# A nanobody on the strands and tail of ThiS

The surface covered on ThiS, a sulfur carrier protein from Cytophagales, is a patch of largely nonpolar strands, bordered by lysines and leading into the C-terminal tail. The binder is a 126-residue nanobody, numbered sequentially rather than by an antibody scheme. All structures and binding effects here come from computation, not measurement.

Target sequence: MEVQINQQLSTVSDNSPLLQVLEAQGLAHSKGIAVAVNNTVVPKGDWKDHVLRPNDKIMIIRATQGG

Starting binder: QVQLQESGGGLVQAGGSLRLSCAASGGTSSIIIMAWFRQAPGKAREFAAGIIVVDDDTDYEDSVKGRFTISRDNAKNTMYLQMNSLKPEDTAVYYCAAIVRIKGLHFSSDKAYDYWGKGTQVTVSS

Predicted starting complex, target first:
């Protein structure tokens, strides 16, 4: 299925949890990031249980390289 | 509509400490990220520290890491900046800022922020 990550299309497995997508981005253990799905921030504790749907808009917001 | 009010600025000798406060009011449930920026005379406004409201995760500019601590009291809708081991180069106007709408990918950019306080002066003398 297709989702948007930071306004770019990406192909992910059907019914992927948000955590799995963040692991593929190398961000699963990062500090200083906020992740929103469809303009709603998903707390880090919920990433493993948040099931993505087709055409979800994922925004990953971080400080700079130091975060 | 969010309103931000800083307090706690002042004059302090090098090596000293100050604690800044930022009281938020209005639509505070919409706040995603709060941050402190600072602007020294003749310089660009720079990110100092930020906190992600939903999980209280934090990040800091390298020059303040280990000396400054950002924290938040959700019950009071108040963010704090504890500044220790202050140096003359920390002299600046310190601004509280908040993101309520996601517009950019970096919360160290002042363009990412929707609401700003008026600033509080911190002066560190030698």
């Amino acid at each position: 299925m297709e989702v948007q990550i930071n306004q770019q299309l990406s192909t992910v497995s059907d019914n992927s949890p948000l955590l799995q997508v963040l692991e593929a981005q190398g961000l699963a253990h990062s500090k200083g990031i906020a992740v929103a799905v469809n303009n709603t921030v998903v707390p880090k504790g919920d990433w493993k249980d948040h099931v993505l749907r087709p055409n979800d808009k994922i925004m990953i917001i971080r400080a700079t390289q130091g975060g | 509509q969010v309103q931000l009010q800083e307090s706690g600025g002042g004059l302090v000798q090098a090596g000293g400490s100050l604690r800044l406060s930022c009281a938020a009011s209005g639509g505070t449930s919409s706040i995603i990220i709060m941050a402190w920026f600072r602007q020294a005379p003749g310089k660009a406004r720079e990110f100092a520290a930020g906190i992600i409201v939903v999980d209280d995760d934090t990040d800091y500019e390298d020059s303040v890491k280990g000396r400054f601590t950002i924290s938040r009291d959700n019950a009071k809708n108040t963010m704090y900046l504890q500044m220790n081991s202050l140096k003359p180069e920390d002299t600046a106007v310190y601004y509280c800022a908040a993101i309520v709408r996601i517009k950019g990918l970096h919360f160290s950019s002042d363009k990412a922020y929707d609401y700003w306080g008026k600033g509080t002066q911190v002066t560190v003398s030698s």

At the outset, binder I32 in CDR1 rests on target V41. In CDR2, I52 covers target G32, I33 and A34, while D57 forms a salt bridge with target K44. CDR3 lies along target M59 to A63. Each mutant is made from the running best, and its changes are dropped unless they are said to carry forward.

## CDR2 and CDR3 around target G32

With L105D and F107W in place, the binder is predicted to roughly match the running best. D105 loses the leucine's contact with target N6 and its backbone hydrogen bond to target R62. W107 keeps the phenylalanine's contacts and adds a hydrogen bond to the target G32 backbone, so loss and gain may cancel.

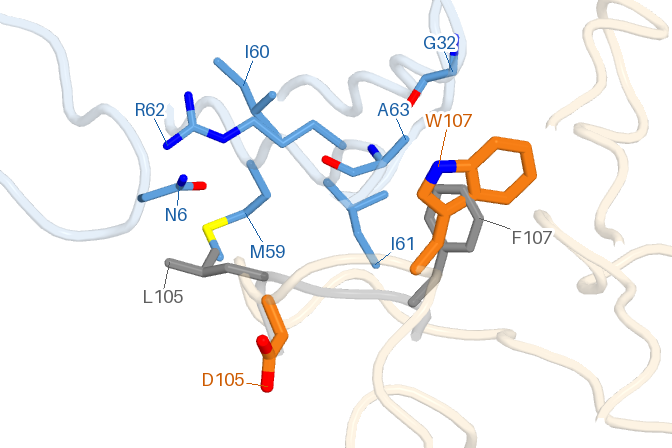
F107W and L105D near target N6, G32 and R62, with old side chains gray, new ones orange and target residues blue. The close-ups each come from a single predicted structure, whose polar contacts are dashed; the discussion ignores those that don't recur across predictions.

For I52D with D57S, predicted affinity is severely compromised, and no reliable complex emerges. A carboxylate probably suits the nonpolar site on target I33 and A34 poorly, and serine cannot replace the salt bridge to target K44.

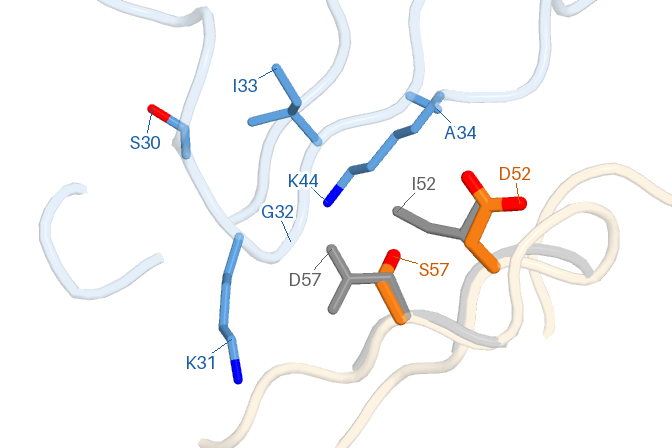
I52D and D57S, overlaid on the earlier pose, near target G32, A34 and K44.

The computed verdict on D57W with H106W is detrimental. W106 spreads over target R62 to Q65, where histidine only grazed the surface. W57, however, gives up the salt bridge and a hydrogen bond to the target G32 backbone, which the added packing apparently cannot repay.

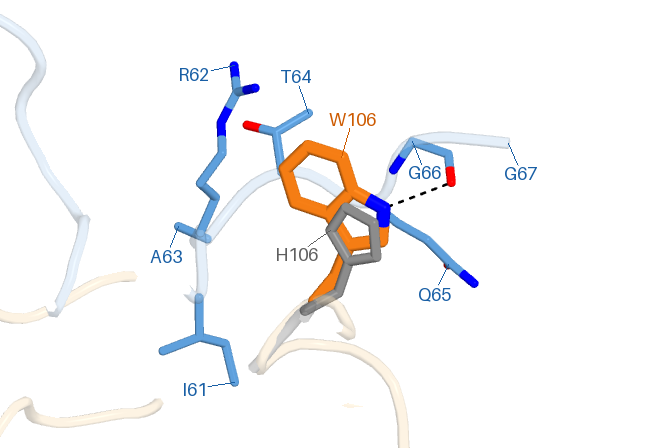
H106W beside target R62 to Q65.

## Binder position 107 and the strand ending at target R62

Against the running best, I32F with F107L is predicted to make a far poorer binder. No dependable pose is found. The ring at 32 may crowd target V41, or leucine may fail to fill the space F107 occupies among target G32, I61, R62 and A63.

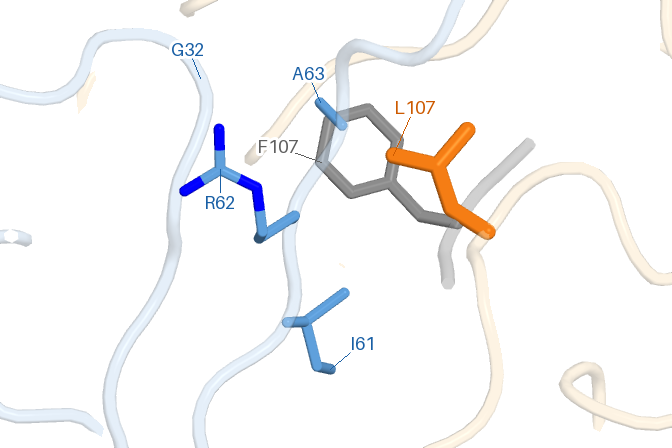
F107L near target G32, I61, R62 and A63.

With D57V and F107Y, the binder is expected to fall far below the running best. Its placement is uncertain. Valine removes the charge facing target K44, while tyrosine adds a hydroxyl to a closely packed ring; either could be responsible.

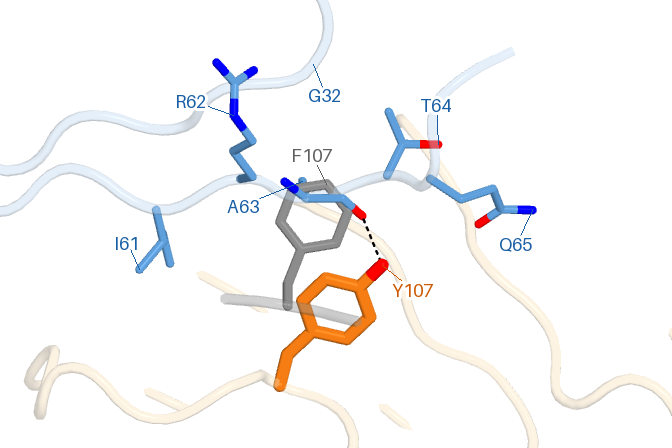
F107Y near target G32 and I61 to A63.

Predicted affinity for H106L with F107I drops steeply, again without a trustworthy pose. Both CDR3 side chains become aliphatic, and the branched isoleucine may be a poor substitute for a flat ring against target G32 and I61.

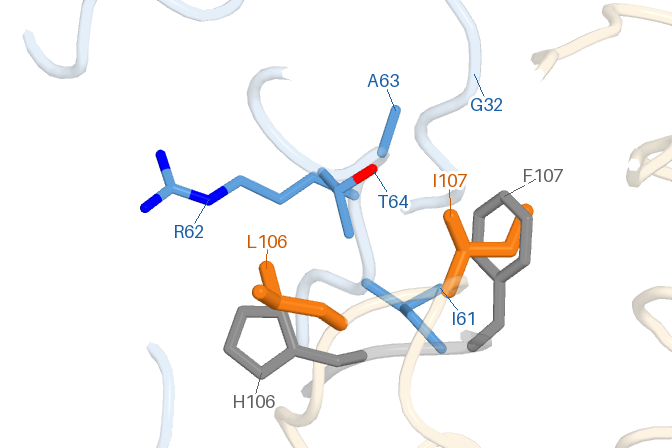
H106L and F107I near target G32, I61 and R62.

The L105E and F107I mutant is modelled as detrimental. I107 keeps the backbone hydrogen bond to target R62 but no longer packs against target G32 or I61. E105 loses both its own bond to that backbone and its contact with target N6, so either change could weaken the hold of CDR3.

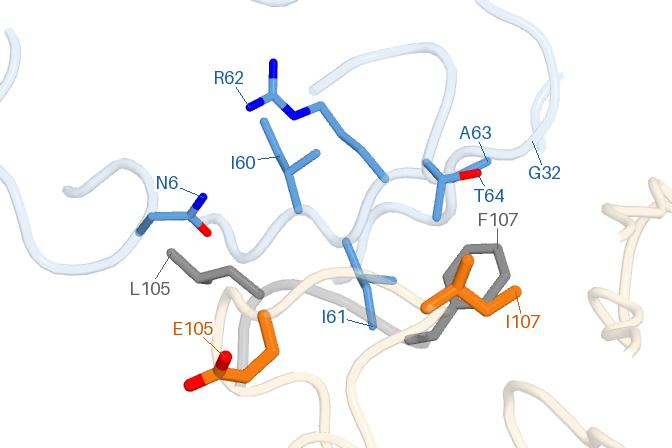
L105E and F107I near target N6, I61 and R62.

## The strand faces and the rim at target N6

I52V with I102F is predicted to leave a poorer binder than the running best. In CDR3, F102 extends beyond target M59 and I61 to reach A34, A36 and V41. The shorter V52 retains only target A34, suggesting that broader coverage in one place need not compensate for a gap in another.

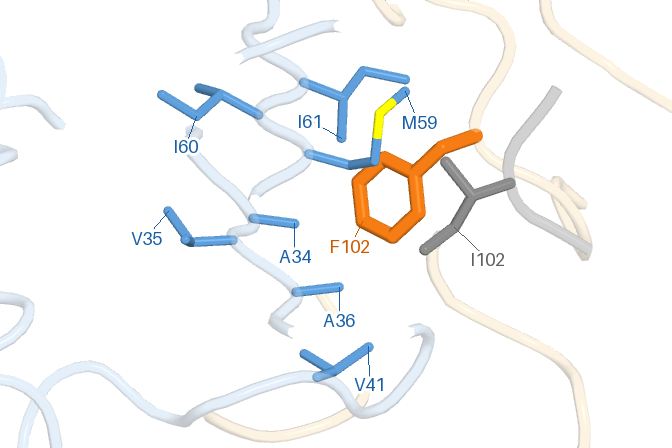
I102F among target A34, A36, V41, M59 and I61.

With D55G and L105Q, the binder greatly underperforms the running best in prediction, and its pose is unresolved. Glycine removes an acid near target K44 and may loosen CDR2, while glutamine replaces the nonpolar side chain resting on target N6.

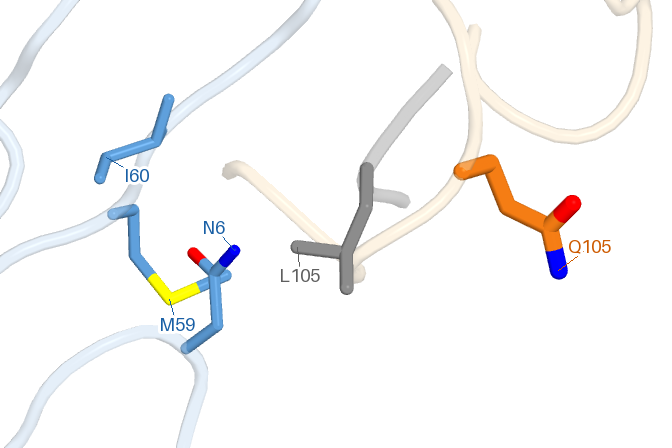
L105Q near target N6, M59 and I60.

Computed affinity for L105S with S108F is compromised. S105 preserves the backbone bond to target R62 but loses target N6, probably because it is too short. F108 merely exchanges the serine's contact with target A63 for one with T64.

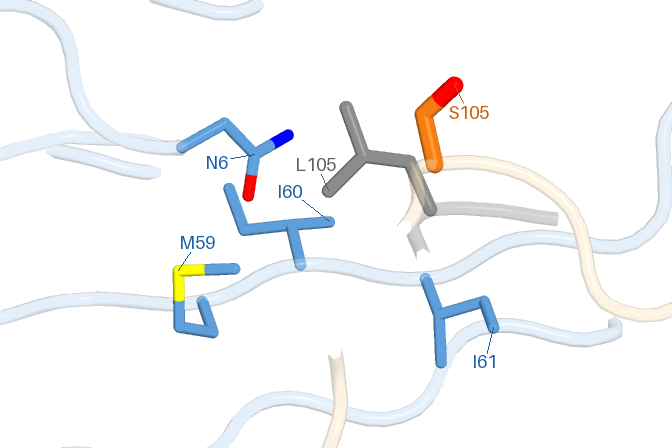
L105S near target N6 and M59 to I61.

The predicted effect of F107M with S108T is strongly detrimental, leaving no credible pose. Methionine lacks the flat ring that lay against target G32 and I61, and threonine adds a branch beside target A63, but the cause remains uncertain.

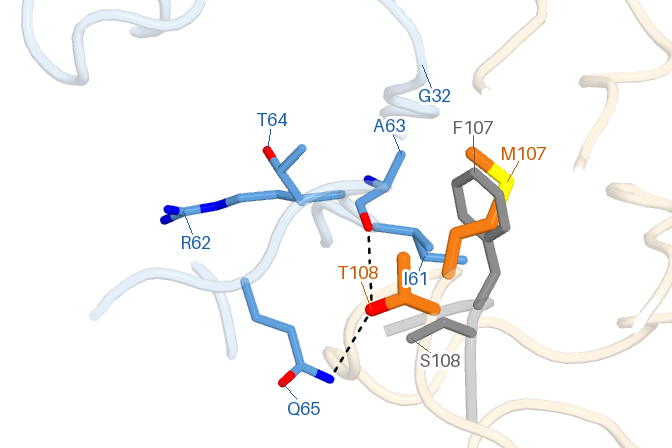
F107M and S108T near target G32 and I61 to T64.

## CDR3 between target I61 and the tail

Against the running best, H106L with F107K is predicted to give a better binder. The pose shifts: L106 packs against target I61, and K107 makes no lasting target contact. Binder I32 and I33 also reach target I61, and the latter gains target A34, although binder D59 leaves target A63.

H106L fared very badly alongside F107I, so the choice at 107 matters. Lysine may favor solvent and let the aliphatic residues settle onto the strands. Both changes carry forward as the new running best.

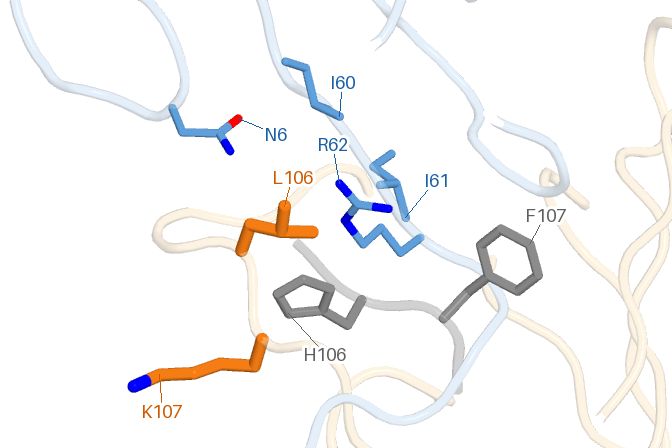
H106L and F107K near target I61 and R62, with the old binder overlaid on the new pose.

With G104E and Y113M in CDR3, the binder is expected to trail the running best by a wide margin. E104 only brushes target N6, Q7 and M59. M113 still rests on target A63 but loses the tyrosine's hydrogen bond to that residue's backbone.

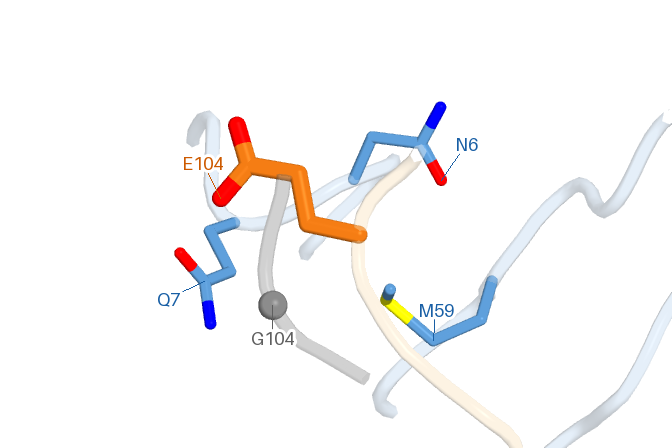
G104E near target N6, Q7 and M59.

Predicted affinity for G104V with Y113A is reduced. V104 packs against target N6, Q7 and M59, and A113 trades target A63 for G66. New contacts form along the tail, but binder I32 and I99 leave target I61, which suggests that the tail is a poor substitute for the strands.

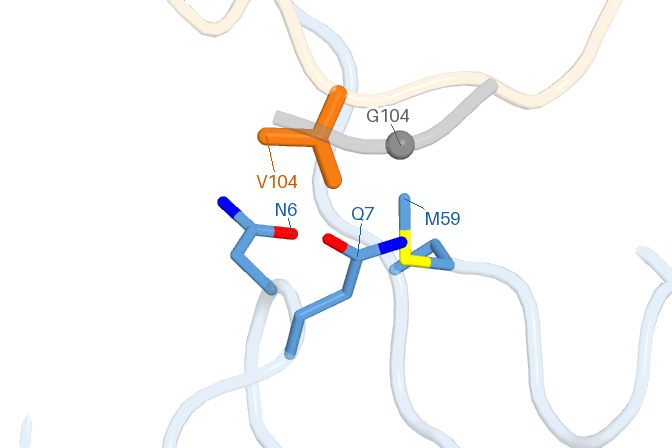
G104V against target N6, Q7 and M59.

## The lysine edge and the flanks of CDR3

The modelled verdict on I32L with D57K is strongly detrimental, with no convincing pose. Lysine puts a positive charge where aspartate paired with target K44, making repulsion plausible. Leucine also reshapes the contact with target V41 and I61.

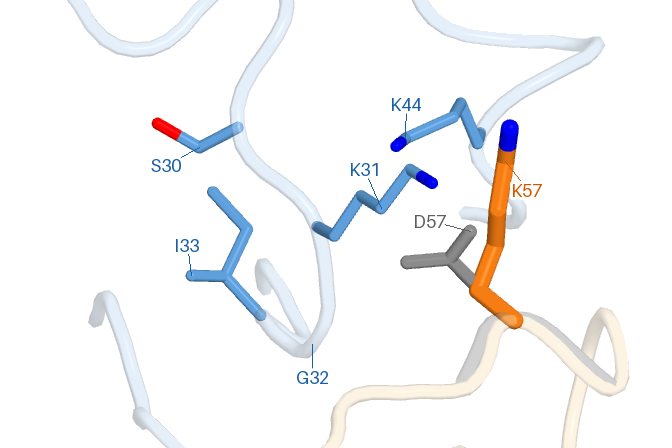
D57K, overlaid on the earlier pose, near target K31, G32 and K44.

L105F with Y113F is predicted to bind less well than the running best. F105 only skims target I60 and R62, much as leucine skimmed target N6. F113 keeps its packing on target A63 but lacks the hydroxyl, and the lost hydrogen bond is a likely cost.

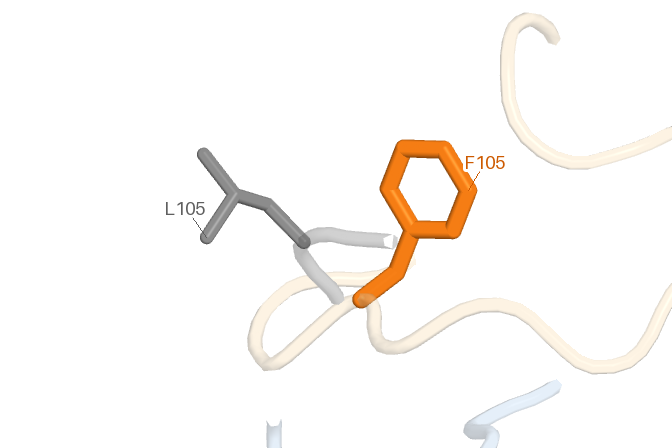
L105F, with the old binder overlaid on the new pose and no target residue close enough to draw.

With G50E and L106Y, the binder is computed to perform far worse than the running best. E50 brings a charge into CDR2 against target G32 and T64, while Y106 abandons target I61. Binder I33 loses target A34 and I61, and framework F47 loses target A63, so the added bulk may disrupt the nonpolar center.

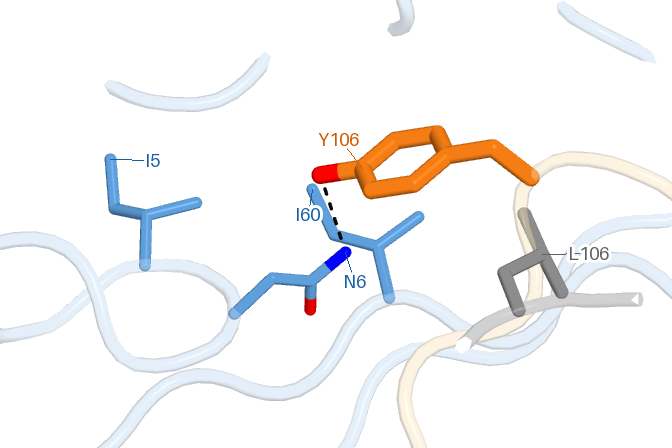
L106Y near target I5, N6 and I60, with the old binder overlaid on the new pose.

Expected affinity for L105F with S108R is severely compromised, and no reliable pose forms. L105F cost less when paired with Y113F, which casts suspicion on R108, a long cation replacing a small residue near target Q65.

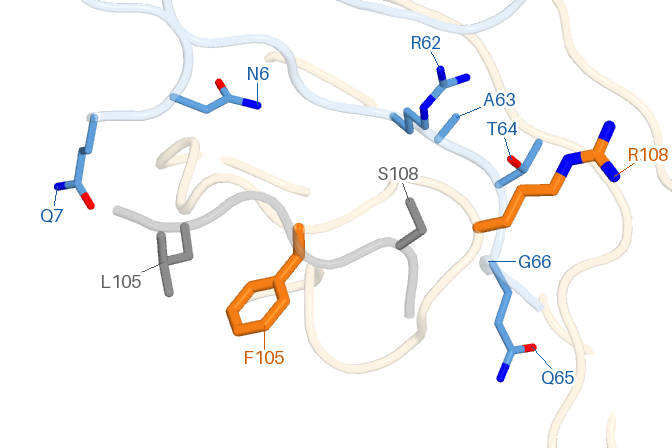
L105F and S108R, overlaid on the earlier pose, near target N6, R62 and Q65.

The R101L and S109I mutant is predicted to be beneficial. The pose shifts, and L101 meets target N39, whereas arginine had no stable partner. I109 moves from the fringe of the tail onto target N6, and binder Y113 gains target Q65.

Binder I32 and I99 release target I61, and binder I102 releases target A36. The new packing at the rim may outweigh these losses, though neither change is tested alone. Both carry forward.

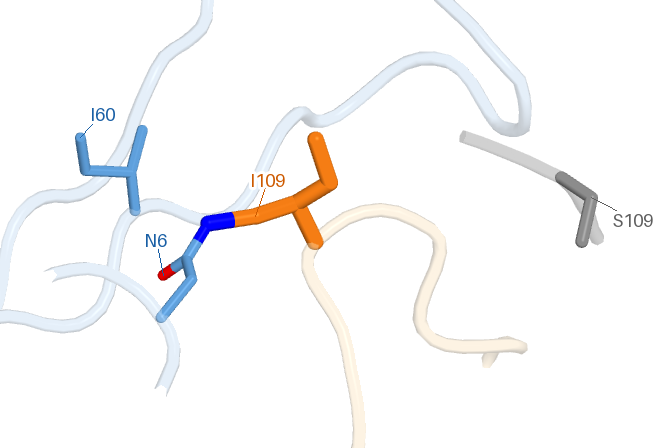
S109I near target N6 and I60, with the old binder overlaid on the new pose.

## The interface as a whole

The best design combines R101L, H106L, F107K and S109I. It is predicted to bind far better than the starting nanobody, with a confidently modelled interface.

Final binder: QVQLQESGGGLVQAGGSLRLSCAASGGTSSIIIMAWFRQAPGKAREFAAGIIVVDDDTDYEDSVKGRFTISRDNAKNTMYLQMNSLKPEDTAVYYCAAIVLIKGLLKSIDKAYDYWGKGTQVTVSS

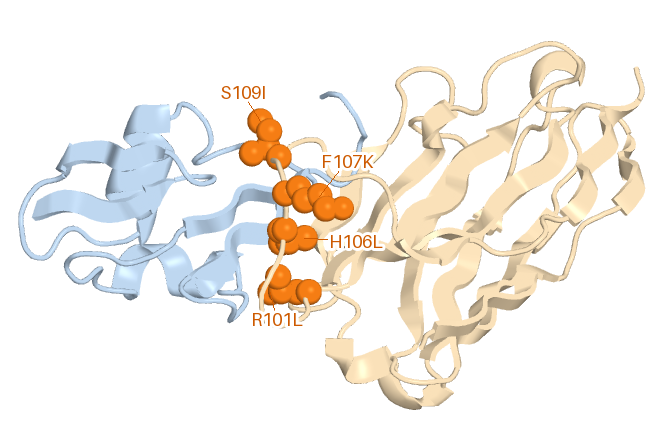
The final complex, with the target pale blue, the binder pale orange and the changed side chains as orange spheres.

Because every mutant carries paired changes, preferences at single positions are inferences. The predictions favor aliphatic side chains over the center: binder I33 and L106 on target I61, I52 on target G32 to A34, and I32 and V54 on target V41. At the rim, they favor L101 and I109 against target N39 and N6. Binder framework residues F37 and F47 support the tail.

The favored polar contacts are specific. Binder D57 pairs with target K31 and K44 and bonds to the target G32 backbone, D55 bonds to the target K44 backbone, and Y113 to that of target A63. Every mutant replacing D57 or Y113 is predicted to bind worse.

The predictions also discourage acids at binder positions 50 and 52, larger residues in place of G104 or S108, and aromatic bulk at 106. Alongside L106, they prefer lysine to isoleucine at 107. Overall, they favor well-fitted nonpolar cover on the strands, aspartates facing the target's lysines, and a tyrosine at the start of its tail.